# Editing a minibinder against an HPt domain from Salinibacter ruber

The target was a protein from Salinibacter ruber containing a histidine-containing phosphotransfer (HPt) domain, a helical fold that relays phosphoryl groups in bacterial signalling. The site was a mostly helical surface with both nonpolar and polar residues. All structures and binding outcomes here were computed, and none was tested by experiment.

Target sequence: MSSSGTESPDSRGRLPSSGHLSSSLKRIKDAPVVHTDALRQQASDLGTDALDAPIVRQLVSSFLESSREAVPAVIEAVENNEWDDAAKAAHRIKGGAGHVGAEALAEAGRAIEHGIEEERFDRVRRVAKVLPKTLSNAESKLRETVGSLPK

Starting binder, 94 residues: MLIELIDEFEEKIDNFNGSDEGKDELDSAYKKLIKALRKEIKASKDEEKKAKYEELSSKLVKMMFEYVDNADVDDEEYEKGFEALKNILAKVRQ

Modelled complex:
Amino acid sequence: MSSSGTESPDSRGRLPSSGHLSSSLKRIKDAPVVHTDALRQQASDLGTDALDAPIVRQLVSSFLESSREAVPAVIEAVENNEWDDAAKAAHRIKGGAGHVGAEALAEAGRAIEHGIEEERFDRVRRVAKVLPKTLSNAESKLRETVGSLPK
Amino acid sequence: MLIELIDEFEEKIDNFNGSDEGKDELDSAYKKLIKALRKEIKASKDEEKKAKYEELSSKLVKMMFEYVDNADVDDEEYEKGFEALKNILAKVRQ
Repeated sequence: MSSSGTESPDSRGRLPSSGHLSSSLKRIKDAPVVHTDALRQQASDLGTDALDAPIVRQLVSSFLESSREAVPAVIEAVENNEWDDAAKAAHRIKGGAGHVGAEALAEAGRAIEHGIEEERFDRVRRVAKVLPKTLSNAESKLRETVGSLPK
Repeated sequence: MLIELIDEFEEKIDNFNGSDEGKDELDSAYKKLIKALRKEIKASKDEEKKAKYEELSSKLVKMMFEYVDNADVDDEEYEKGFEALKNILAKVRQ
């Protein structure tokens, strides 16, 4: 569909919203996969400047464990139109990702939570589709940054 | 010095009411304790003590993340987390 910019103006006096959907996904794609300075600040708050310190690796491991549960939970809840459950899981993703500087994933969690609040469920569904890749990208970058994770 | 920081952290646990302010106070006490543990690890020549404190520090990080930093944790999850934290703190006192 050639709907970019060619959709008729909304008769309610607002610009067409197709760029609005693109803006949400664009913010996720443009956000850092991992903001390393934010992670370094978290490490400093824990008393270390070494990103490969055991406590930093534990923080990252805890985040990844939580997100591996929460991402499928969002996807399943969204598929079943269980919006309260989806918002709870998205909120968990946003909070955990923020603690490790996984800003693209945090933005995705925020977009889902905000989209549910605004009842923009098609936007929520589209963002949920990118969650697995967004998490995979964050995991790869975090493992590169902090090294081996505790088992 | 560690005992005072452990006492402060337990006080914040006991007074916790679920508010954002309470979370911030708990987080601050936790970070002070972790920094003190790391200082003890760096200063100690006792390899068994260093390994113990490193393990307990990692457990504290894990429990804080799972039970305190998670914004959708309900009252029952907080109680489980606080019990786990107090068990870790008892081992640090030893």

Initially, the binder's second helix lay against target D45, L46, G47 and T48. Its third helix ran from target P54 past L59 and F63 to R92 and H99, and the following loop reached target H91. Each step edited the running best, beginning with this design.

Step 1. The edits were K31Y, in the second helix, and D72Y, in the loop. K31 had formed a salt bridge with target D45, while D72 had grazed target K88 and H91. Judged against the running best, the pair conferred no appreciable change in predicted binding and was not kept. Y31 hydrogen-bonded to target Q42 and packed against D45 and L46, but Y72 found no steady partner. These gains may have merely offset the lost salt bridge and the contacts lost by binder Y30, K35 and A71.

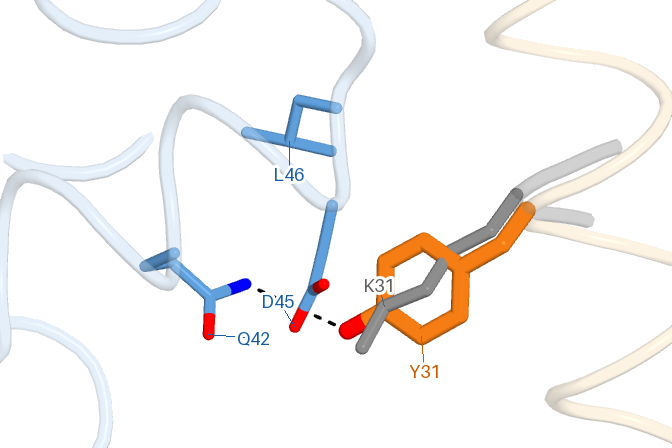
Binder K31Y beside target Q42, D45 and L46, with the old side chain gray, the new one orange and target residues blue. These views use one predicted model apiece and draw its polar contacts as dashes; a bond that most other predictions lack is treated as absent in the text.

Step 2. K31F and D72E replaced the same salt-bridging lysine and peripheral aspartate. These edits were expected to lower affinity and were discarded. F31 packed against target D45 and L46, and E72 remained marginal. Phenylalanine offers neither lysine's charge nor tyrosine's hydroxyl, so a polar contact at position 31 may matter, although the accompanying edit also differed.

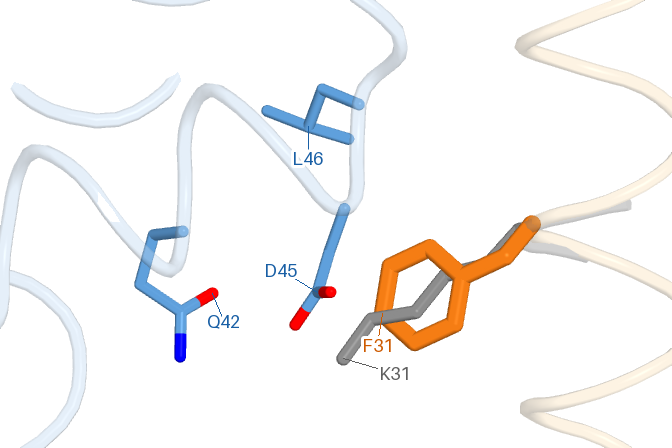
Binder K31F beside target Q42, D45 and L46.

Step 3. E54L and K62E altered the third helix, where E54 had rested on target P54 and K62 on target Q58. Predicted binding after these edits was greatly reduced, and they were dropped. No reliable bound arrangement emerged, so contacts could not explain the loss. Both edits changed charge, and either could have been responsible.

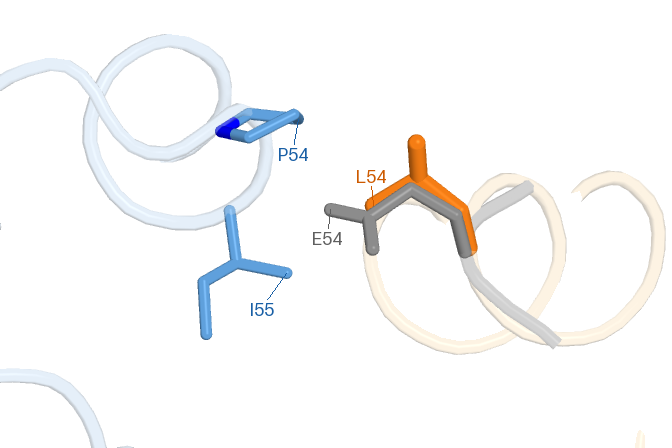
Binder E54L near target P54 and I55, with the variant laid onto the earlier design's pose.

Step 4. S58L and N70Q changed third-helix residues that had touched target Q58 and R92, respectively. Against the target, this form was predicted to perform better than the running best and replaced it. L58 spread across target P54, I55 and Q58, while Q70 hydrogen-bonded to target S66. Binder I34 also reached target I55, though K35, R38 and E54 lost contacts. Leucine plausibly covered a nonpolar patch that serine was too small to reach, but the new hydrogen bond may have contributed too.

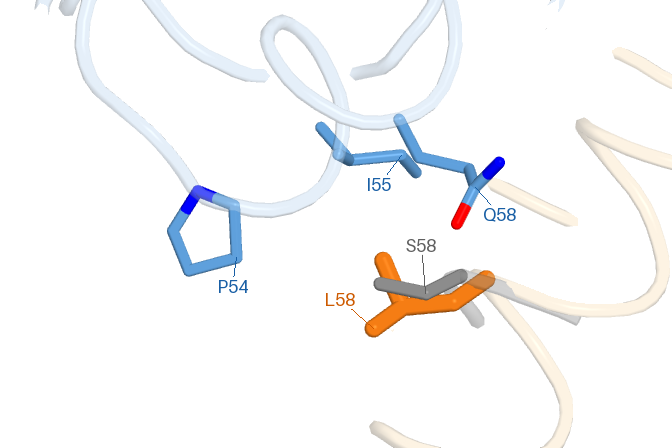
Binder S58L beside target P54, I55 and Q58.

Step 5. K42S shortened a second-helix residue that had brushed target G47, and K62F replaced the lysine lying on target Q58. If these edits were made, binding would probably be severely compromised, so neither was retained. S42 had no steady contact, and F62 only skimmed target Q58, S62 and E65. A rigid, nonpolar ring may suit that polar surface less well than a flexible lysine.

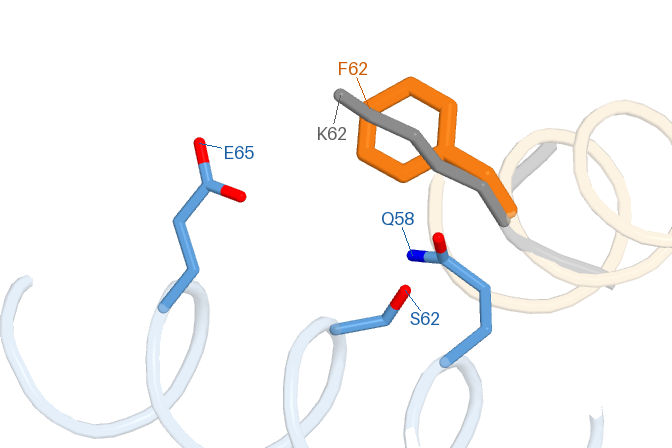
Binder K62F beside target Q58, S62 and E65.

Step 6. V61L enlarged a third-helix valine seated on target I55, Q58 and L59, while D72H replaced the aspartate at the edge of target H91. Judged against the running best, the pair conferred diminished binding in the model and was set aside. L61 additionally reached target L46, and H72 met target K88, but binder K62 lost its contact with target Q58. The larger side chain at position 61 may have disturbed an already close fit.

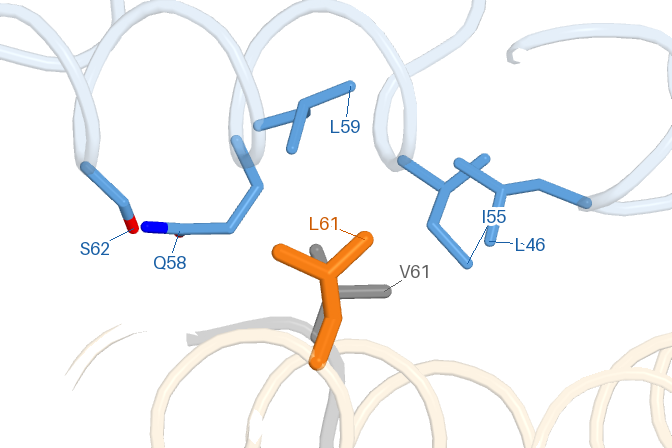
Binder V61L among target L46, I55, Q58, L59 and S62.

Step 7. I34M changed a second-helix residue packed against target L46 and I55, and A71G trimmed a loop residue that had grazed target H91. These edits were expected to raise affinity, and both were carried forward. M34 packed only against target L46, and G71 still lay at the fringe of H91. The contacts did not explain the gain, although methionine's flexibility or glycine's backbone freedom might have eased the fit.

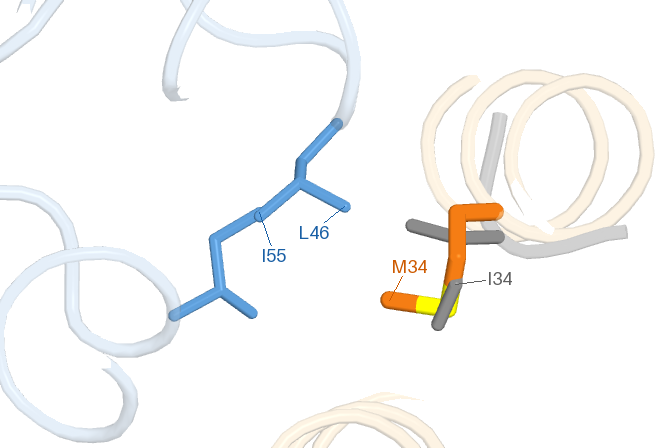
Binder I34M beside target L46 and I55.

Step 8. The edits were F65I and Q70N. In the third helix, F65 had covered target L59, S62, F63 and G96, and Q70 had hydrogen-bonded to target S66. Predicted binding fell sharply, and the running best stood. N70 preserved the hydrogen bond. I65 touched target L59, S62 and H99 but missed F63 and G96, and binder D69 lost a backbone hydrogen bond with target H99. Removing the ring was the likelier cause, since isoleucine cannot span as broad a surface.

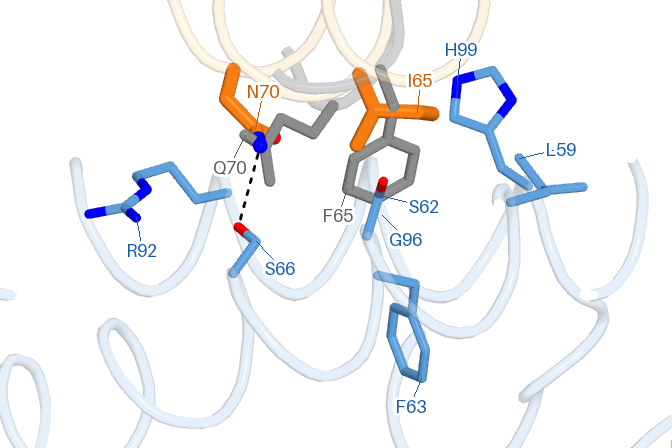
Binder F65I and Q70N near target L59, S62, F63, S66, R92, G96 and H99.

Step 9. V61L and F65V altered the valine on target I55, Q58 and L59 and the phenylalanine on target L59, S62, F63 and G96. This form was predicted to perform far worse than the running best and was rejected. The model could not place it convincingly on the target. The result was consistent with a need for a large side chain at position 65, although V61L had also featured in an earlier loss.

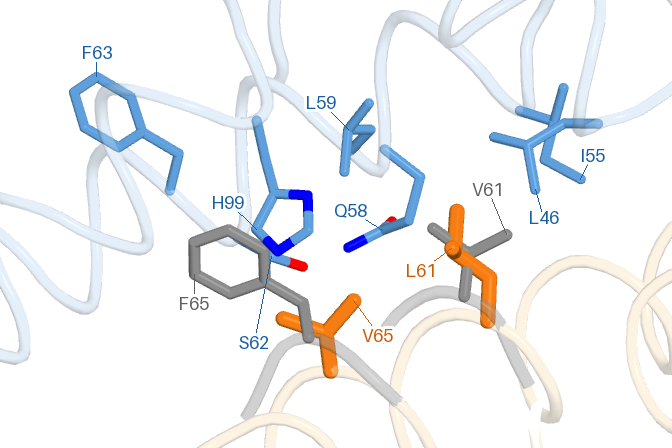
Binder V61L and F65V near target L46, I55, Q58, L59, S62, F63 and H99.

Step 10. L58Q replaced the leucine on target P54 and I55, and V61I extended the valine on target I55, Q58 and L59. With these edits, binding would probably be badly compromised, and neither was kept. Both new residues retained their predecessors' partners, and the new glutamine also touched target Q58, which binder K62 no longer reached. A polar amide on a nonpolar patch, crowding at position 61, or both could account for the loss.

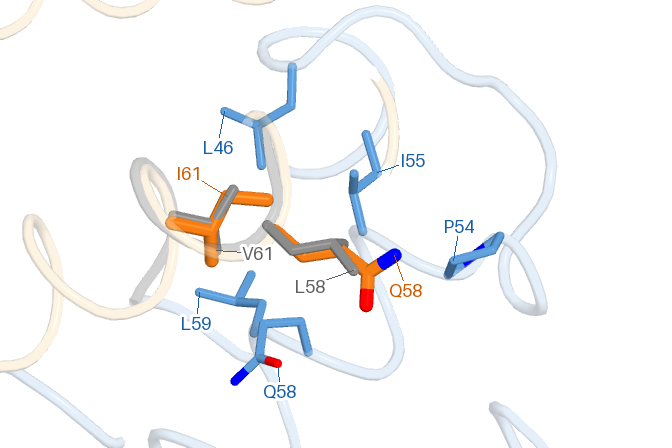
Binder L58Q and V61I near target L46, P54, I55, Q58 and L59.

Step 11. Q70E charged the residue hydrogen-bonded to target S66, and E83K reversed a fourth-helix charge with no steady target contact. Judged against the running best, the pair conferred weaker predicted binding and was discarded. E70 kept the hydrogen bond and added a salt bridge with target R92, while K83 stayed clear of the target. The contacts did not account for the decline. Stripping water from the glutamate may have been costly, or K83 may have acted indirectly.

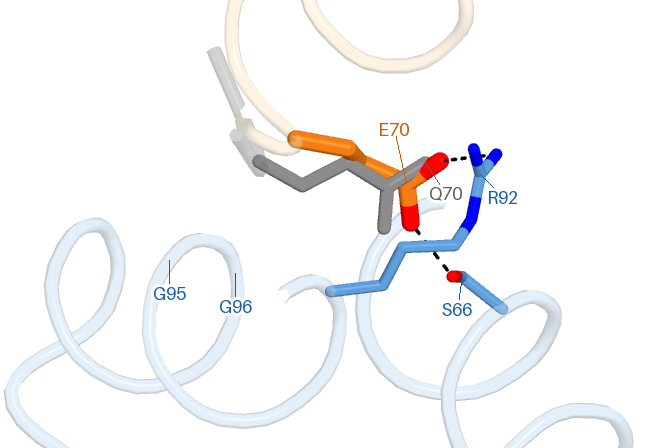
Binder Q70E beside target S66, R92, G95 and G96.

Step 12. E54M replaced a residue that no longer touched the target steadily, and D72L replaced one that now shared a backbone hydrogen bond with target H91. These edits were expected to lower affinity greatly and were dropped. With no dependable complex to inspect, the cause remained uncertain. Both exchanged an acid for a nonpolar side chain, perhaps weakening attraction to basic target residues such as R92.

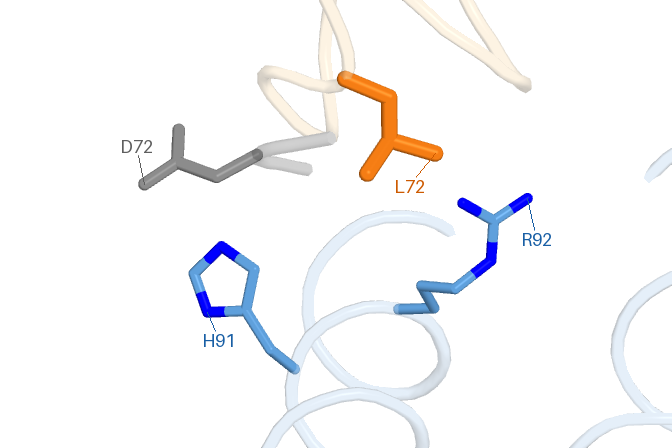
Binder D72L near target H91 and R92, with the variant laid onto the earlier design's pose.

Step 13. S57W enlarged a third-helix serine that had brushed target I55, and K62L replaced the lysine on target Q58. Binding after these edits was predicted to be much reduced, leaving the running best in place. The binder's position could not be resolved with confidence. Tryptophan may have been too bulky, but glutamate, phenylalanine and now leucine at position 62 had all accompanied large losses, suggesting that the lysine mattered.

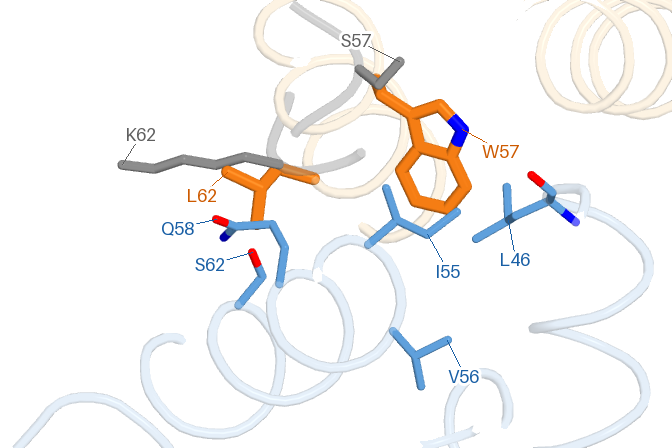
Binder S57W and K62L near target L46, I55, V56, Q58 and S62, with the variant laid onto the earlier design's pose.

Step 14. R38Q changed a second-helix arginine lying on target G47. D69I changed a third-helix aspartate that had packed against target H99 and shared a backbone hydrogen bond with it. This form was predicted to outperform the running best and was adopted. Q38 touched both target G47 and I55, and binder M34 also reached I55. I69 packed against target H99 without the hydrogen bond. Fuller coverage of I55 and a nonpolar neighbour for the histidine ring were both plausible sources of the gain.

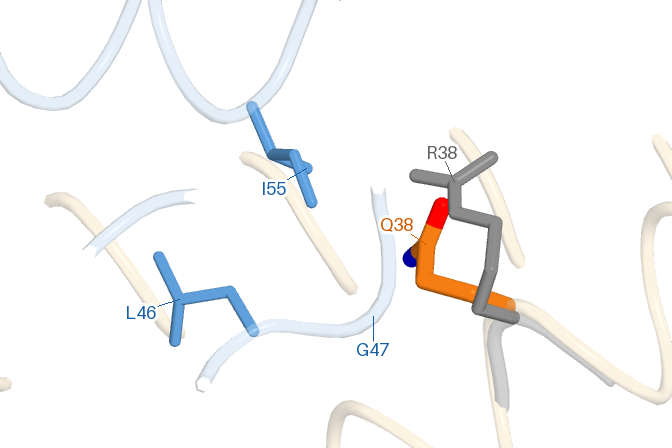
Binder R38Q beside target L46, G47 and I55.

Step 15. K35E and K42R altered the second helix, where K35 had packed against target D45 and G47 and K42 had no steady partner. If these edits were made, binding would probably be little changed, so they were not carried forward. E35 kept target G47 but lost D45, as might be expected of like charges. R42 hydrogen-bonded to the backbone of target G47, possibly compensating.

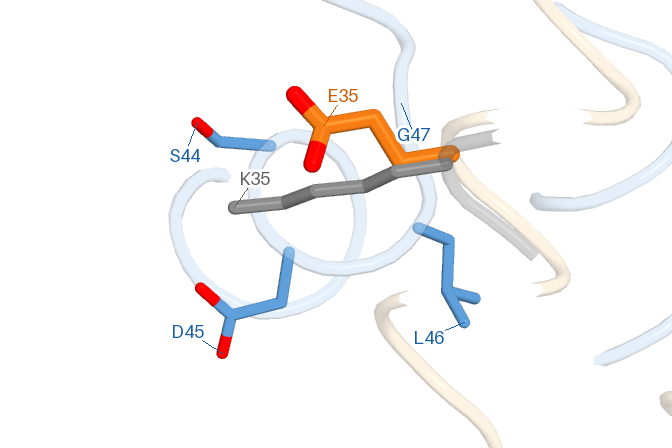
Binder K35E beside target S44, D45, L46 and G47.

The best design overall came from step 14 and carried I34M, R38Q, S58L, D69I, N70Q and A71G. Its interface was modelled with confidence, and its predicted binding was far better than that of the starting design.

Final binder: MLIELIDEFEEKIDNFNGSDEGKDELDSAYKKLMKALQKEIKASKDEEKKAKYEELSLKLVKMMFEYVIQGDVDDEEYEKGFEALKNILAKVRQ

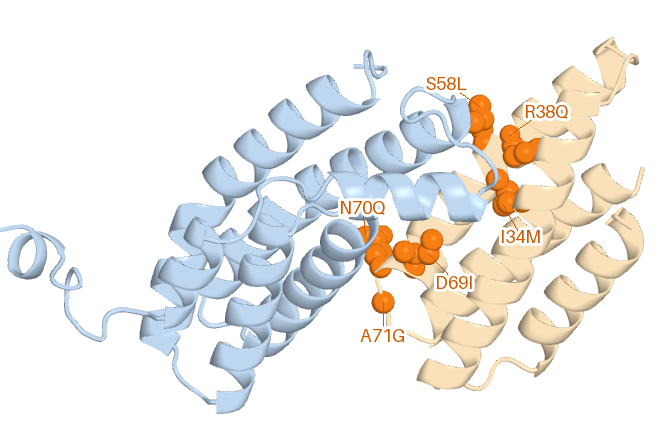
The final complex, with the target pale blue, the binder pale orange and side chains that differ from the start shown as orange spheres.

Because edits came in pairs, individual preferences remained inferences. The predictions favored a nonpolar centre: binder Y30 and M34 on target L46, L58 on target P54 and I55, a compact V61 on target I55 and L59, and an aromatic F65 spanning target L59, F63 and G96. Binder I69 extended this packing to target H99, and a neutral Q38 helped cover target G47 and I55.

Around that centre, the predictions favored polar side chains: binder K31 paired with target D45, K62 along target Q58, Q70 bonded to target S66, and D72 in a salt bridge with target R92. They argued against shrinking binder F65, enlarging V61, making position 58 polar, replacing K62, or putting nonpolar residues in place of E54. An added contact, even a salt bridge, was not in itself enough to improve predicted binding.